Interviewer: The target is a DUF4258 domain-containing protein from Cohnella, possibly just one domain of it.

Target sequence: MELELIVRVTDHAYDQYCHRVGFIGRAELRNLMTSEIAGGNYHKEEQFLLVDGVWWVQEGDDNTMLLITCYGRSNFDIPKAIKWARRNNDRISL

Starting nanobody, numbered sequentially along the chain: EVQLAESGGGLVEPGGSLRLSCAASGRISRGNLMGWGRQAPGKQRELVATIIGDLGPFYVDSVKGRFTISRDNAKNTVYLQMNSLKPEDTAVYYCNAMKFGSIYDSTESWGQGTQVTVSS

The two are predicted to dock like this:
């Protein structure tokens, strides 16, 4: 039996999605994300996840994916942008 | 925090050119992801061009070779040079800025928009 992936969304990530992408019920969002990820309709790079043009930060293990942050809808390379910005923020934020 | 004000929109014939400007009220750093989005009637707003630090610009396929994003840090300004304009480019164009504090937090700002109309 193949293990089912459990997708969870933090309060923060849910609020960011609603603010930046559009309102959706929490359960509906979880079901949508679970369906897209189970269907292979995603791009994952380290902790970054892209689903249907929406970028997320995720963490988890083999059976659980926790969506921690939602950057909103974007069609460009958010992971590269964030990595660059963090190096600058580290110098500024010391 | 950062307030963005776009200018340079207008009515132009197909094949024409426009240059959009985005003036920022606060200091924008090289670490801000700056961009231009557009929203055509009845459609979702989409980012079409972005620039951050030394990464070089990114463009969506529909505008590659025609649009050029640039920034002038001394003037705290971001530009979008639009050449070979098509009726399909008709939209309200918005300046966008995103500041990343950590991978778990970001601040996004949009300007009020400037209308670009391409019609014969």
């Amino acid at each position: 039996m193949e293990l089912e992936l459990i997708v969870r969304v933090t309060d923060h990530a849910y609020d960011q999605y609603c603010h930046r992408v559009g309102f959706i019920g929490r359960a509906e969002l979880r079901n949508l994300m679970t369906s897209e990820i189970a269907g292979g309709n995603y791009h994952k790079e380290e902790q970054f996840l892209l689903v249907d043009g929406v970028w997320w930060v995720q963490e988890g293990d083999d059976n659980t994916m926790l969506l921690i942050t939602c950057y909103g809808r974007s069609n460009f390379d958010i992971p590269k942008a964030i990595k660059w910005a963090r190096r600058n923020n580290d110098r500024i934020s010391l | 925090e950062v307030q963005l004000a776009e200018s340079g929109g207008g009515l132009v014939e197909p094949g024409g050119s426009l240059r959009l400007s985005c003036a920022a009220s606060g200091r924008i750093s090289r670490g801000n992801l700056m961009g231009w989005g557009r929203q055509a009637p009845g459609k979702q707003r989409e980012l079409v061009a972005t620039i951050i630090g030394d990464l070089g610009p990114f463009y969506v396929d529909s505008v590659k070779g025609r649009f050029t994003i640039s920034r002038d840090n001394a003037k705290n300004t971001v530009y979008l040079q639009m050449n070979s304009l098509k009726p399909e480019d008709t939209a309200v164009y918005y300046c966008n800025a995103m500041k990343f504090g950590s991978i778990y937090d970001s601040t996004e700002s949009w300007g009020q928009g400037t209308q670009v109309t391409v019609s014969s």

Designer: All structures and binding changes here come from computation, and none from laboratory measurement.

Interviewer: What happens in the first trial, R30L+I103G+S106R?

Designer: It ranks lower than the start, with no reliable pose. Originally, binder R30 rests on target W84, I103 on target Q47 and I82, and S106 hydrogen-bonds to target R20. Glycine removes a hydrophobic side chain and arginine may repel R20, but the effects cannot be separated.

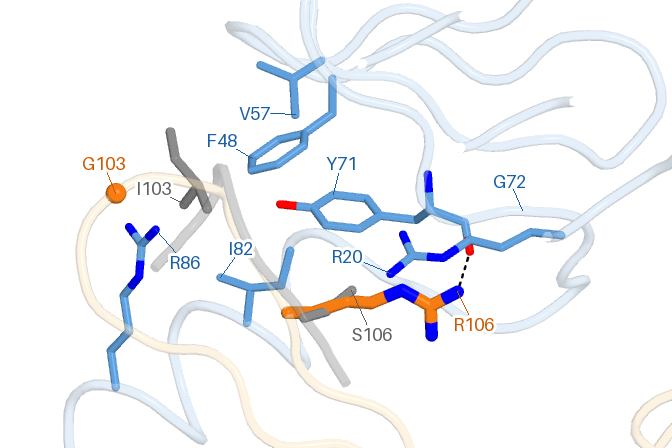
S106R and I103G near target R20, Y71 and I82, with old side chains gray, new ones orange and target residues blue. Throughout, dashed lines are the polar contacts of just the one model drawn; the text counts only contacts that most of the models share.

Interviewer: And T50G alone, in CDR2?

Designer: That is predicted to diminish binding. Binder T50 sits against target F76, and with glycine the pose becomes uncertain. The ring probably needs that support.

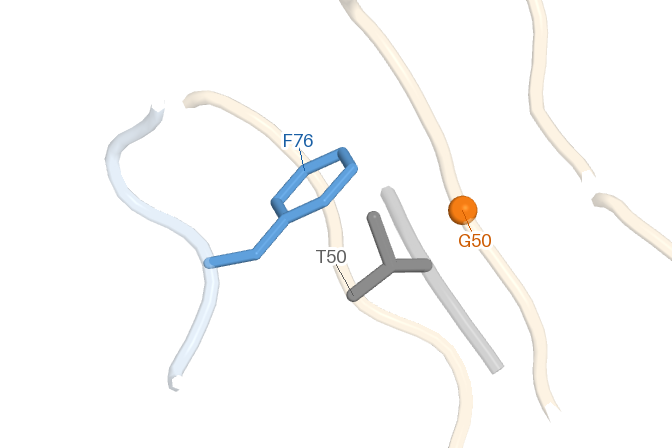
T50G beside target F76.

Interviewer: What about Y104D in CDR3?

Designer: It ranks lower, without a dependable pose. Binder Y104 packs against target V57 and I68 and hydrogen-bonds to target H12, T69 and E59. Aspartate plausibly gives up the hydrophobic cover while bringing negative charge near E59.

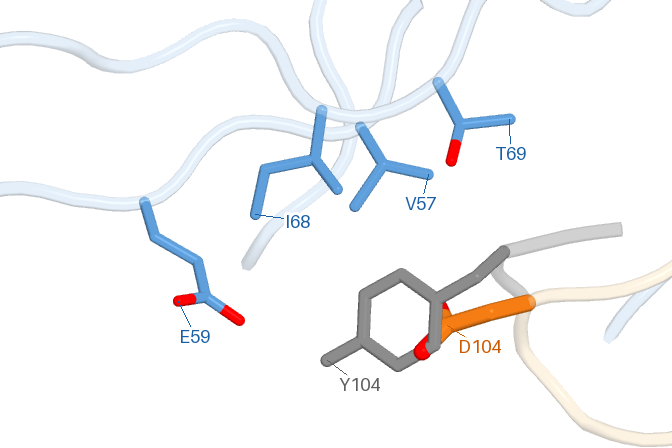
Y104D laid onto the earlier pose, near target V57, E59, I68 and T69.

Interviewer: How does G31Y+G53L+F100L fare?

Designer: It ranks far lower, and no convincing pose emerges. Both binder glycines graze target W84, while F100 nestles against target Y71, A81 and I82. Crowding near W84 or losing the aromatic ring could be responsible.

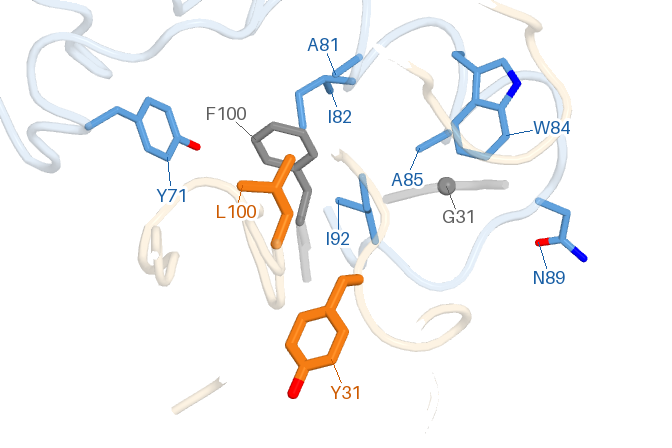
F100L and G31Y near target Y71, I82 and W84.

Interviewer: And G101T?

Designer: It ranks about the same, so the start remains the running best. This CDR3 position goes from no lasting contact to merely brushing target I92.

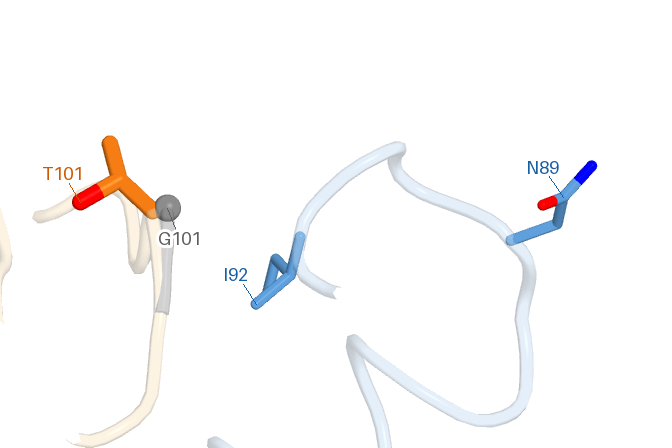
G101T near target N89 and I92.

Interviewer: What does T50K+F100L do?

Designer: It is predicted to diminish binding sharply, leaving the pose unresolved. Lysine brings a long, charged side chain to the spot against target F76, and leucine removes the ring beside target Y71. Either could be costly.

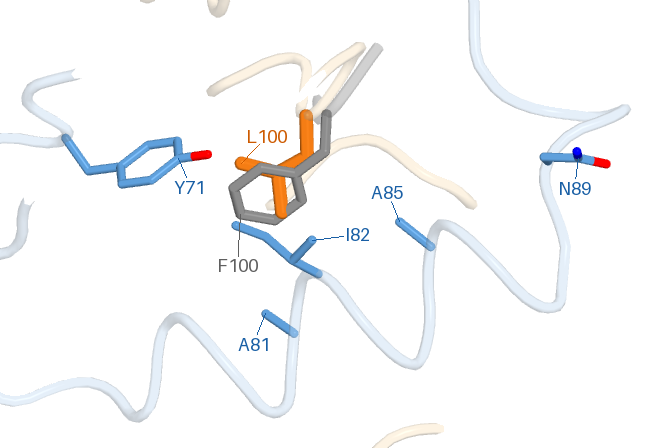
F100L near target Y71, A81 and I82.

Interviewer: And T50L+G53F?

Designer: This pair ranks far lower, with no trustworthy pose. Both replacements enlarge CDR2 residues, one against target F76 and one skimming target W84, so crowding is a possible cause.

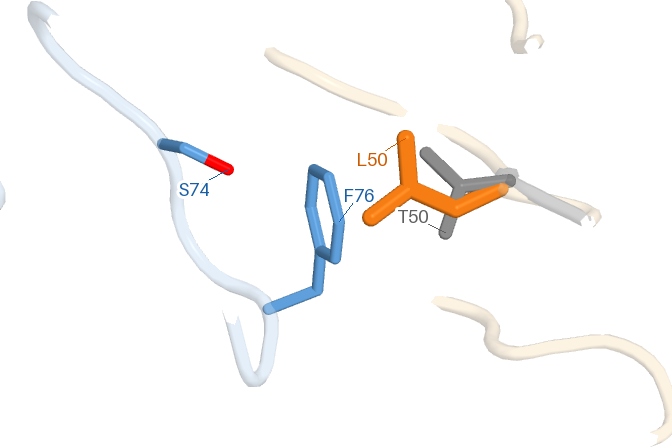
T50L laid onto the earlier pose, near target S74 and F76.

Interviewer: What about F58G+G101L?

Designer: It ranks higher and becomes the running best. Binder F58 lay against target N75 and F76, which glycine only grazes, and framework L47 gains packing on target S74. L101 makes no lasting contact. Removing the ring may let the surfaces settle together, though neither replacement is tested alone.

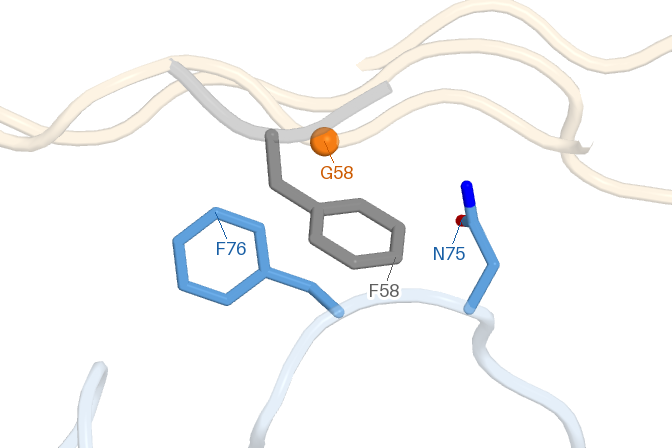
F58G beside target N75 and F76.

Interviewer: Building on that, G31K+L33I+D105N?

Designer: It ranks lower. Binder K31 reaches target N89, but I33 loses leucine's packing on target F76, and N105 loses faint contacts around target H12. Binder I52 and L55 also leave F76, and R30 leaves target W84. Although L47 picks up F76, the hold on these rings seems looser.

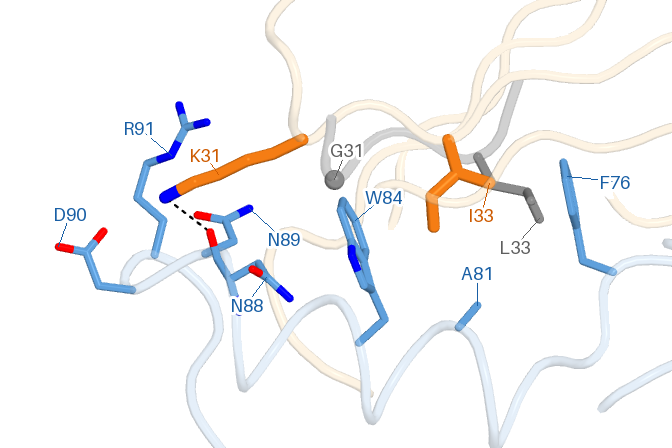
G31K and L33I near target F76, W84 and N89.

Interviewer: How about E108Y in CDR3?

Designer: It is predicted to boost binding greatly and is carried forward. Glutamate both packed against target R20 and formed a salt bridge with it, and tyrosine keeps only the packing. Binder S102 gains contact with target S93, while S106 stops packing on target Y71. An aromatic face can lie along arginine's positive group, which may be worth more here than an exposed charge pair.

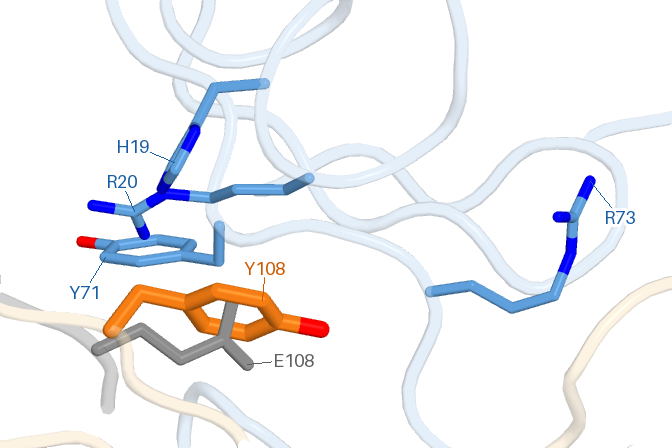
E108Y near target H19, R20, Y71 and R73.

Interviewer: And N32T+G56P+I103L?

Designer: It ranks higher, giving a new running best. Binder L103 keeps target F48 and the backbone hydrogen bond to target Y71, and trades target Q47, S93 and L94 for V57. Position 32 stays out of contact, and P56 brushes target F76 as glycine did. Some packing elsewhere disappears, so contacts don't readily explain the gain. Proline might stiffen CDR2.

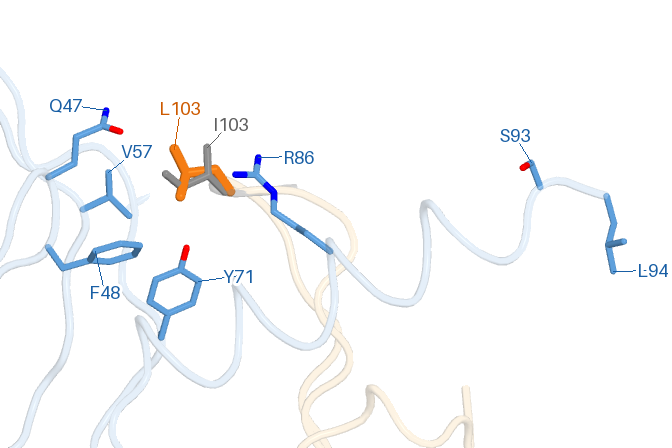
I103L near target F48, V57 and Y71.

Interviewer: What does T50L do by itself?

Designer: It is predicted to diminish binding. In the running best, binder T50 touches target F76 and also hydrogen-bonds to target N75. Leucine keeps only the packing, and binder G58 and V60 lose their hold on N75. Threonine's modest size and hydroxyl both appear useful.

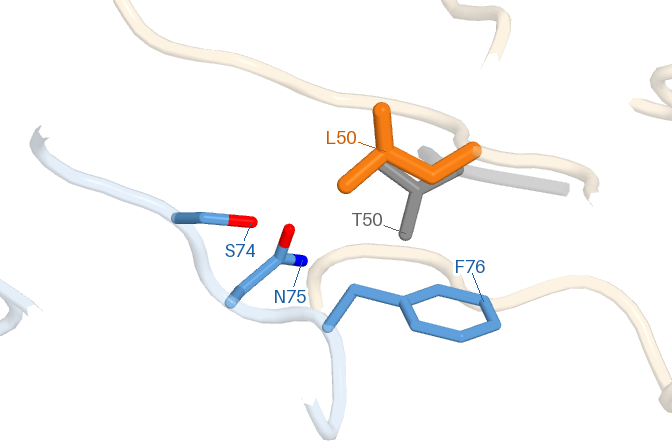
T50L near target S74, N75 and F76.

Interviewer: And Y59T+Y108W?

Designer: That ranks far lower. Tryptophan still lies against target R20, binder position 59 still grazes target N75, and binder I52 even gains packing on target W84. The contacts leave this drop unexplained.

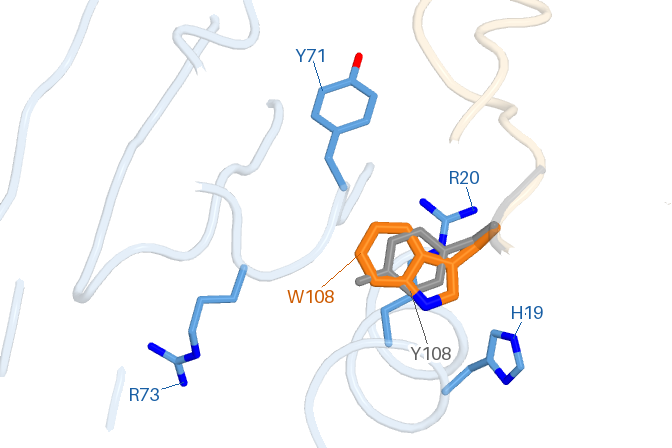
Y108W near target R20, Y71 and R73.

Interviewer: What about D54S+G58P+F100H?

Designer: It is predicted to diminish binding greatly. The more polar H100 loses phenylalanine's packing on target Y71, I78, A81 and I82. Binder P58 touches target N75 and F76 but loses the backbone hydrogen bond to N75, and S54 withdraws from target W84. Losing the hydrophobic anchor is a likely contributor.

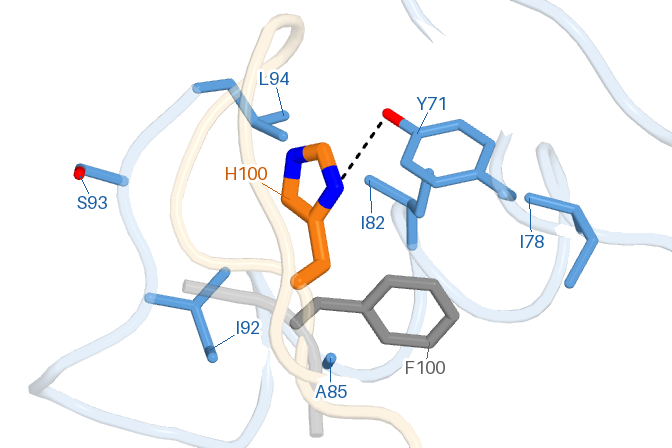
F100H near target Y71, I78 and I82.

Interviewer: How does M98I compare?

Designer: It ranks lower. Methionine in CDR3 rests against target Y71, which isoleucine hardly reaches. A longer, flexible side chain seems to suit that gap.

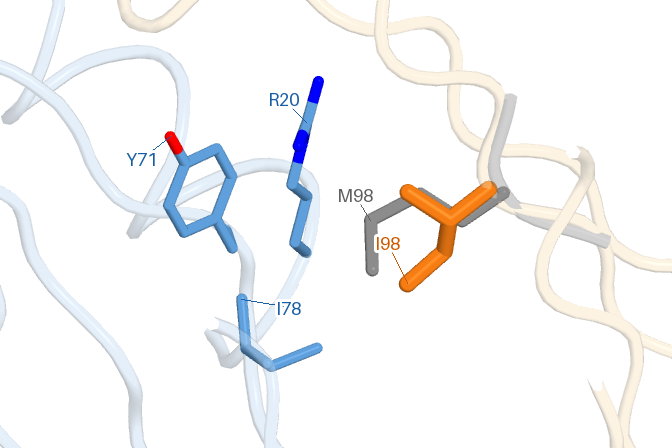
M98I near target R20, Y71 and I78.

Interviewer: And T50L+Y59I+Y108E?

Designer: It ranks far lower, and the pose shifts. Binder E108 restores the salt bridge with target R20, but positions 50 and 58 lose their hydrogen bonds to target N75, I59 drifts out of contact, and F100 leaves target I78. This agrees with the single replacements favoring T50 and Y108.

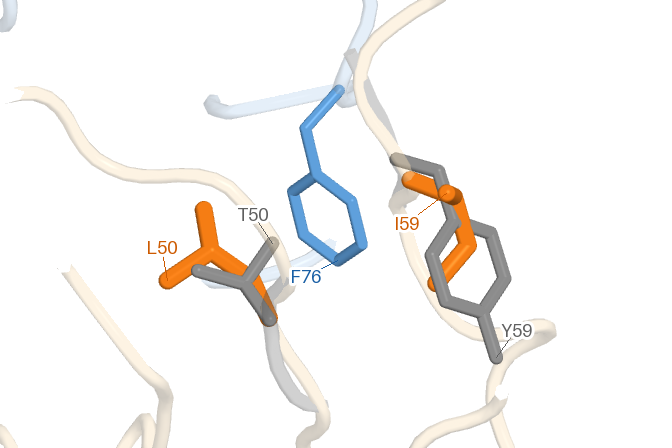
T50L and Y59I near target F76, with the old binder laid onto the new pose.

Interviewer: What comes of T50Y+G58Y+Y104H?

Designer: A large predicted drop in binding. Binder H104 keeps tyrosine's contacts with target H12, Q16 and I68, and adds a hydrogen bond to target T69. The new tyrosines touch target F76 and N75 but forfeit the hydrogen bonds to N75, which points tentatively to excess bulk in CDR2.

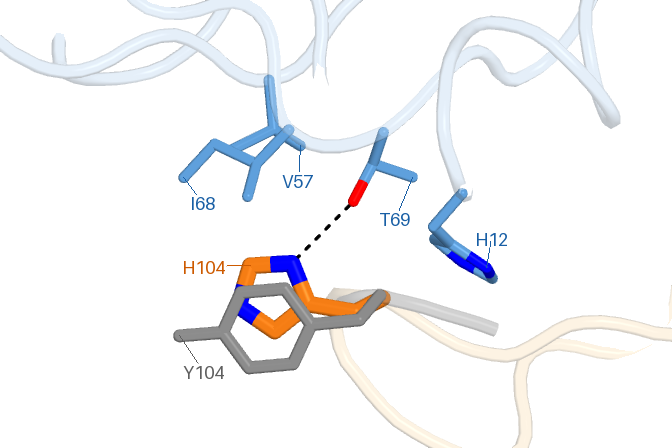
Y104H near target H12, V57, I68 and T69.

Interviewer: And Y59F+S106P?

Designer: It ranks far lower. Binder P106 keeps the backbone hydrogen bond to target R20 and packs on target Y71, but lacks serine's side-chain bond. F59 still grazes target N75, yet binder T50, G58 and V60 all lose their links to it. New packing elsewhere apparently cannot compensate.

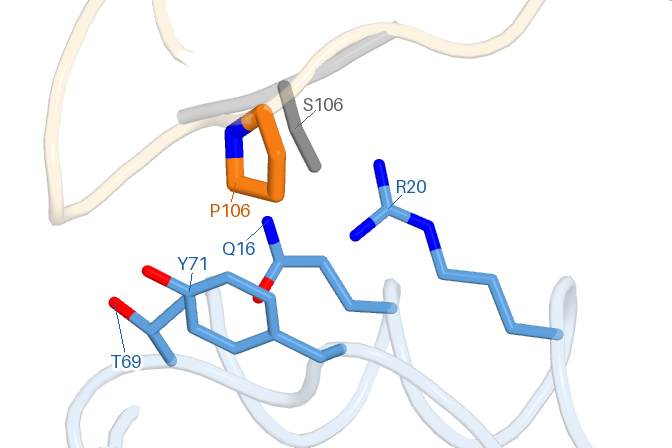
S106P near target Q16, R20 and Y71.

Interviewer: What about D54N+D105N+Y108V?

Designer: It ranks lower. Binder N54 swaps packing on target W84 for a hydrogen bond, and N105 stays peripheral near target H12. V108 still touches target R20, but without an aromatic face. That loss could matter, as could removing the negative charges.

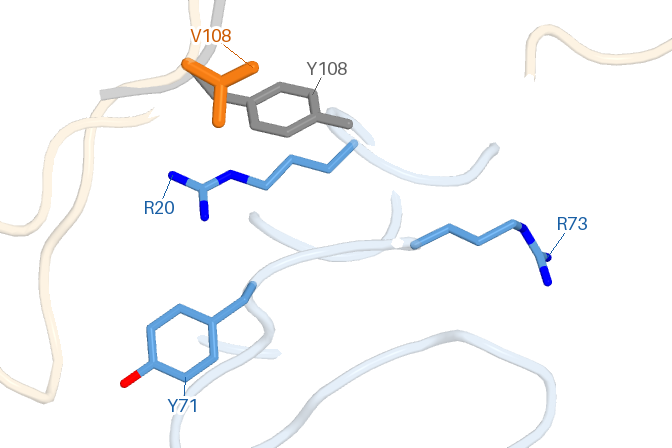
Y108V near target R20, Y71 and R73.

Interviewer: Which design comes out best overall?

Designer: The one carrying N32T+G56P+F58G+G101L+I103L+E108Y, which ranks far higher than the start and has a confidently predicted interface.

Its sequence: EVQLAESGGGLVEPGGSLRLSCAASGRISRGTLMGWGRQAPGKQRELVATIIGDLPPGYVDSVKGRFTISRDNAKNTVYLQMNSLKPEDTAVYYCNAMKFLSLYDSTYSWGQGTQVTVSS

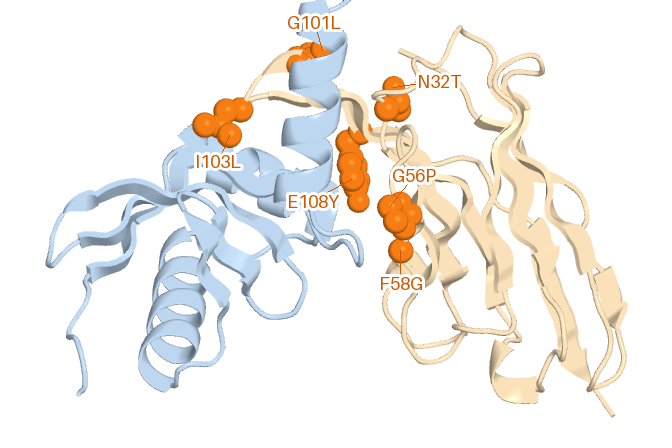
The final complex, with the target pale blue, the binder pale orange and side chains that differ from the start as orange spheres.

Interviewer: So what does this target want from a binder?

Designer: The predictions favor hydrophobic packing by CDR3: binder F100 against target Y71, I78, A81 and I82, flexible M98 against Y71, L103 against target F48 and V57, and Y104 against target I68. At target R20, they favor tyrosine at binder 108, the clearest single gain, alongside hydrogen-bonding S106.

Around target N75 and F76, they favor small residues that can hydrogen-bond, binder T50 and G58. Binder L33, I52 and L55 help cover F76, while R30, D54 and L55 meet target W84.

Single replacements argue against glycine or leucine at binder 50, isoleucine at 98, and aspartate at 104. Replacing binder F100, Y59 or S106, or enlarging G53, also looks unfavorable, though that evidence comes only from combined replacements.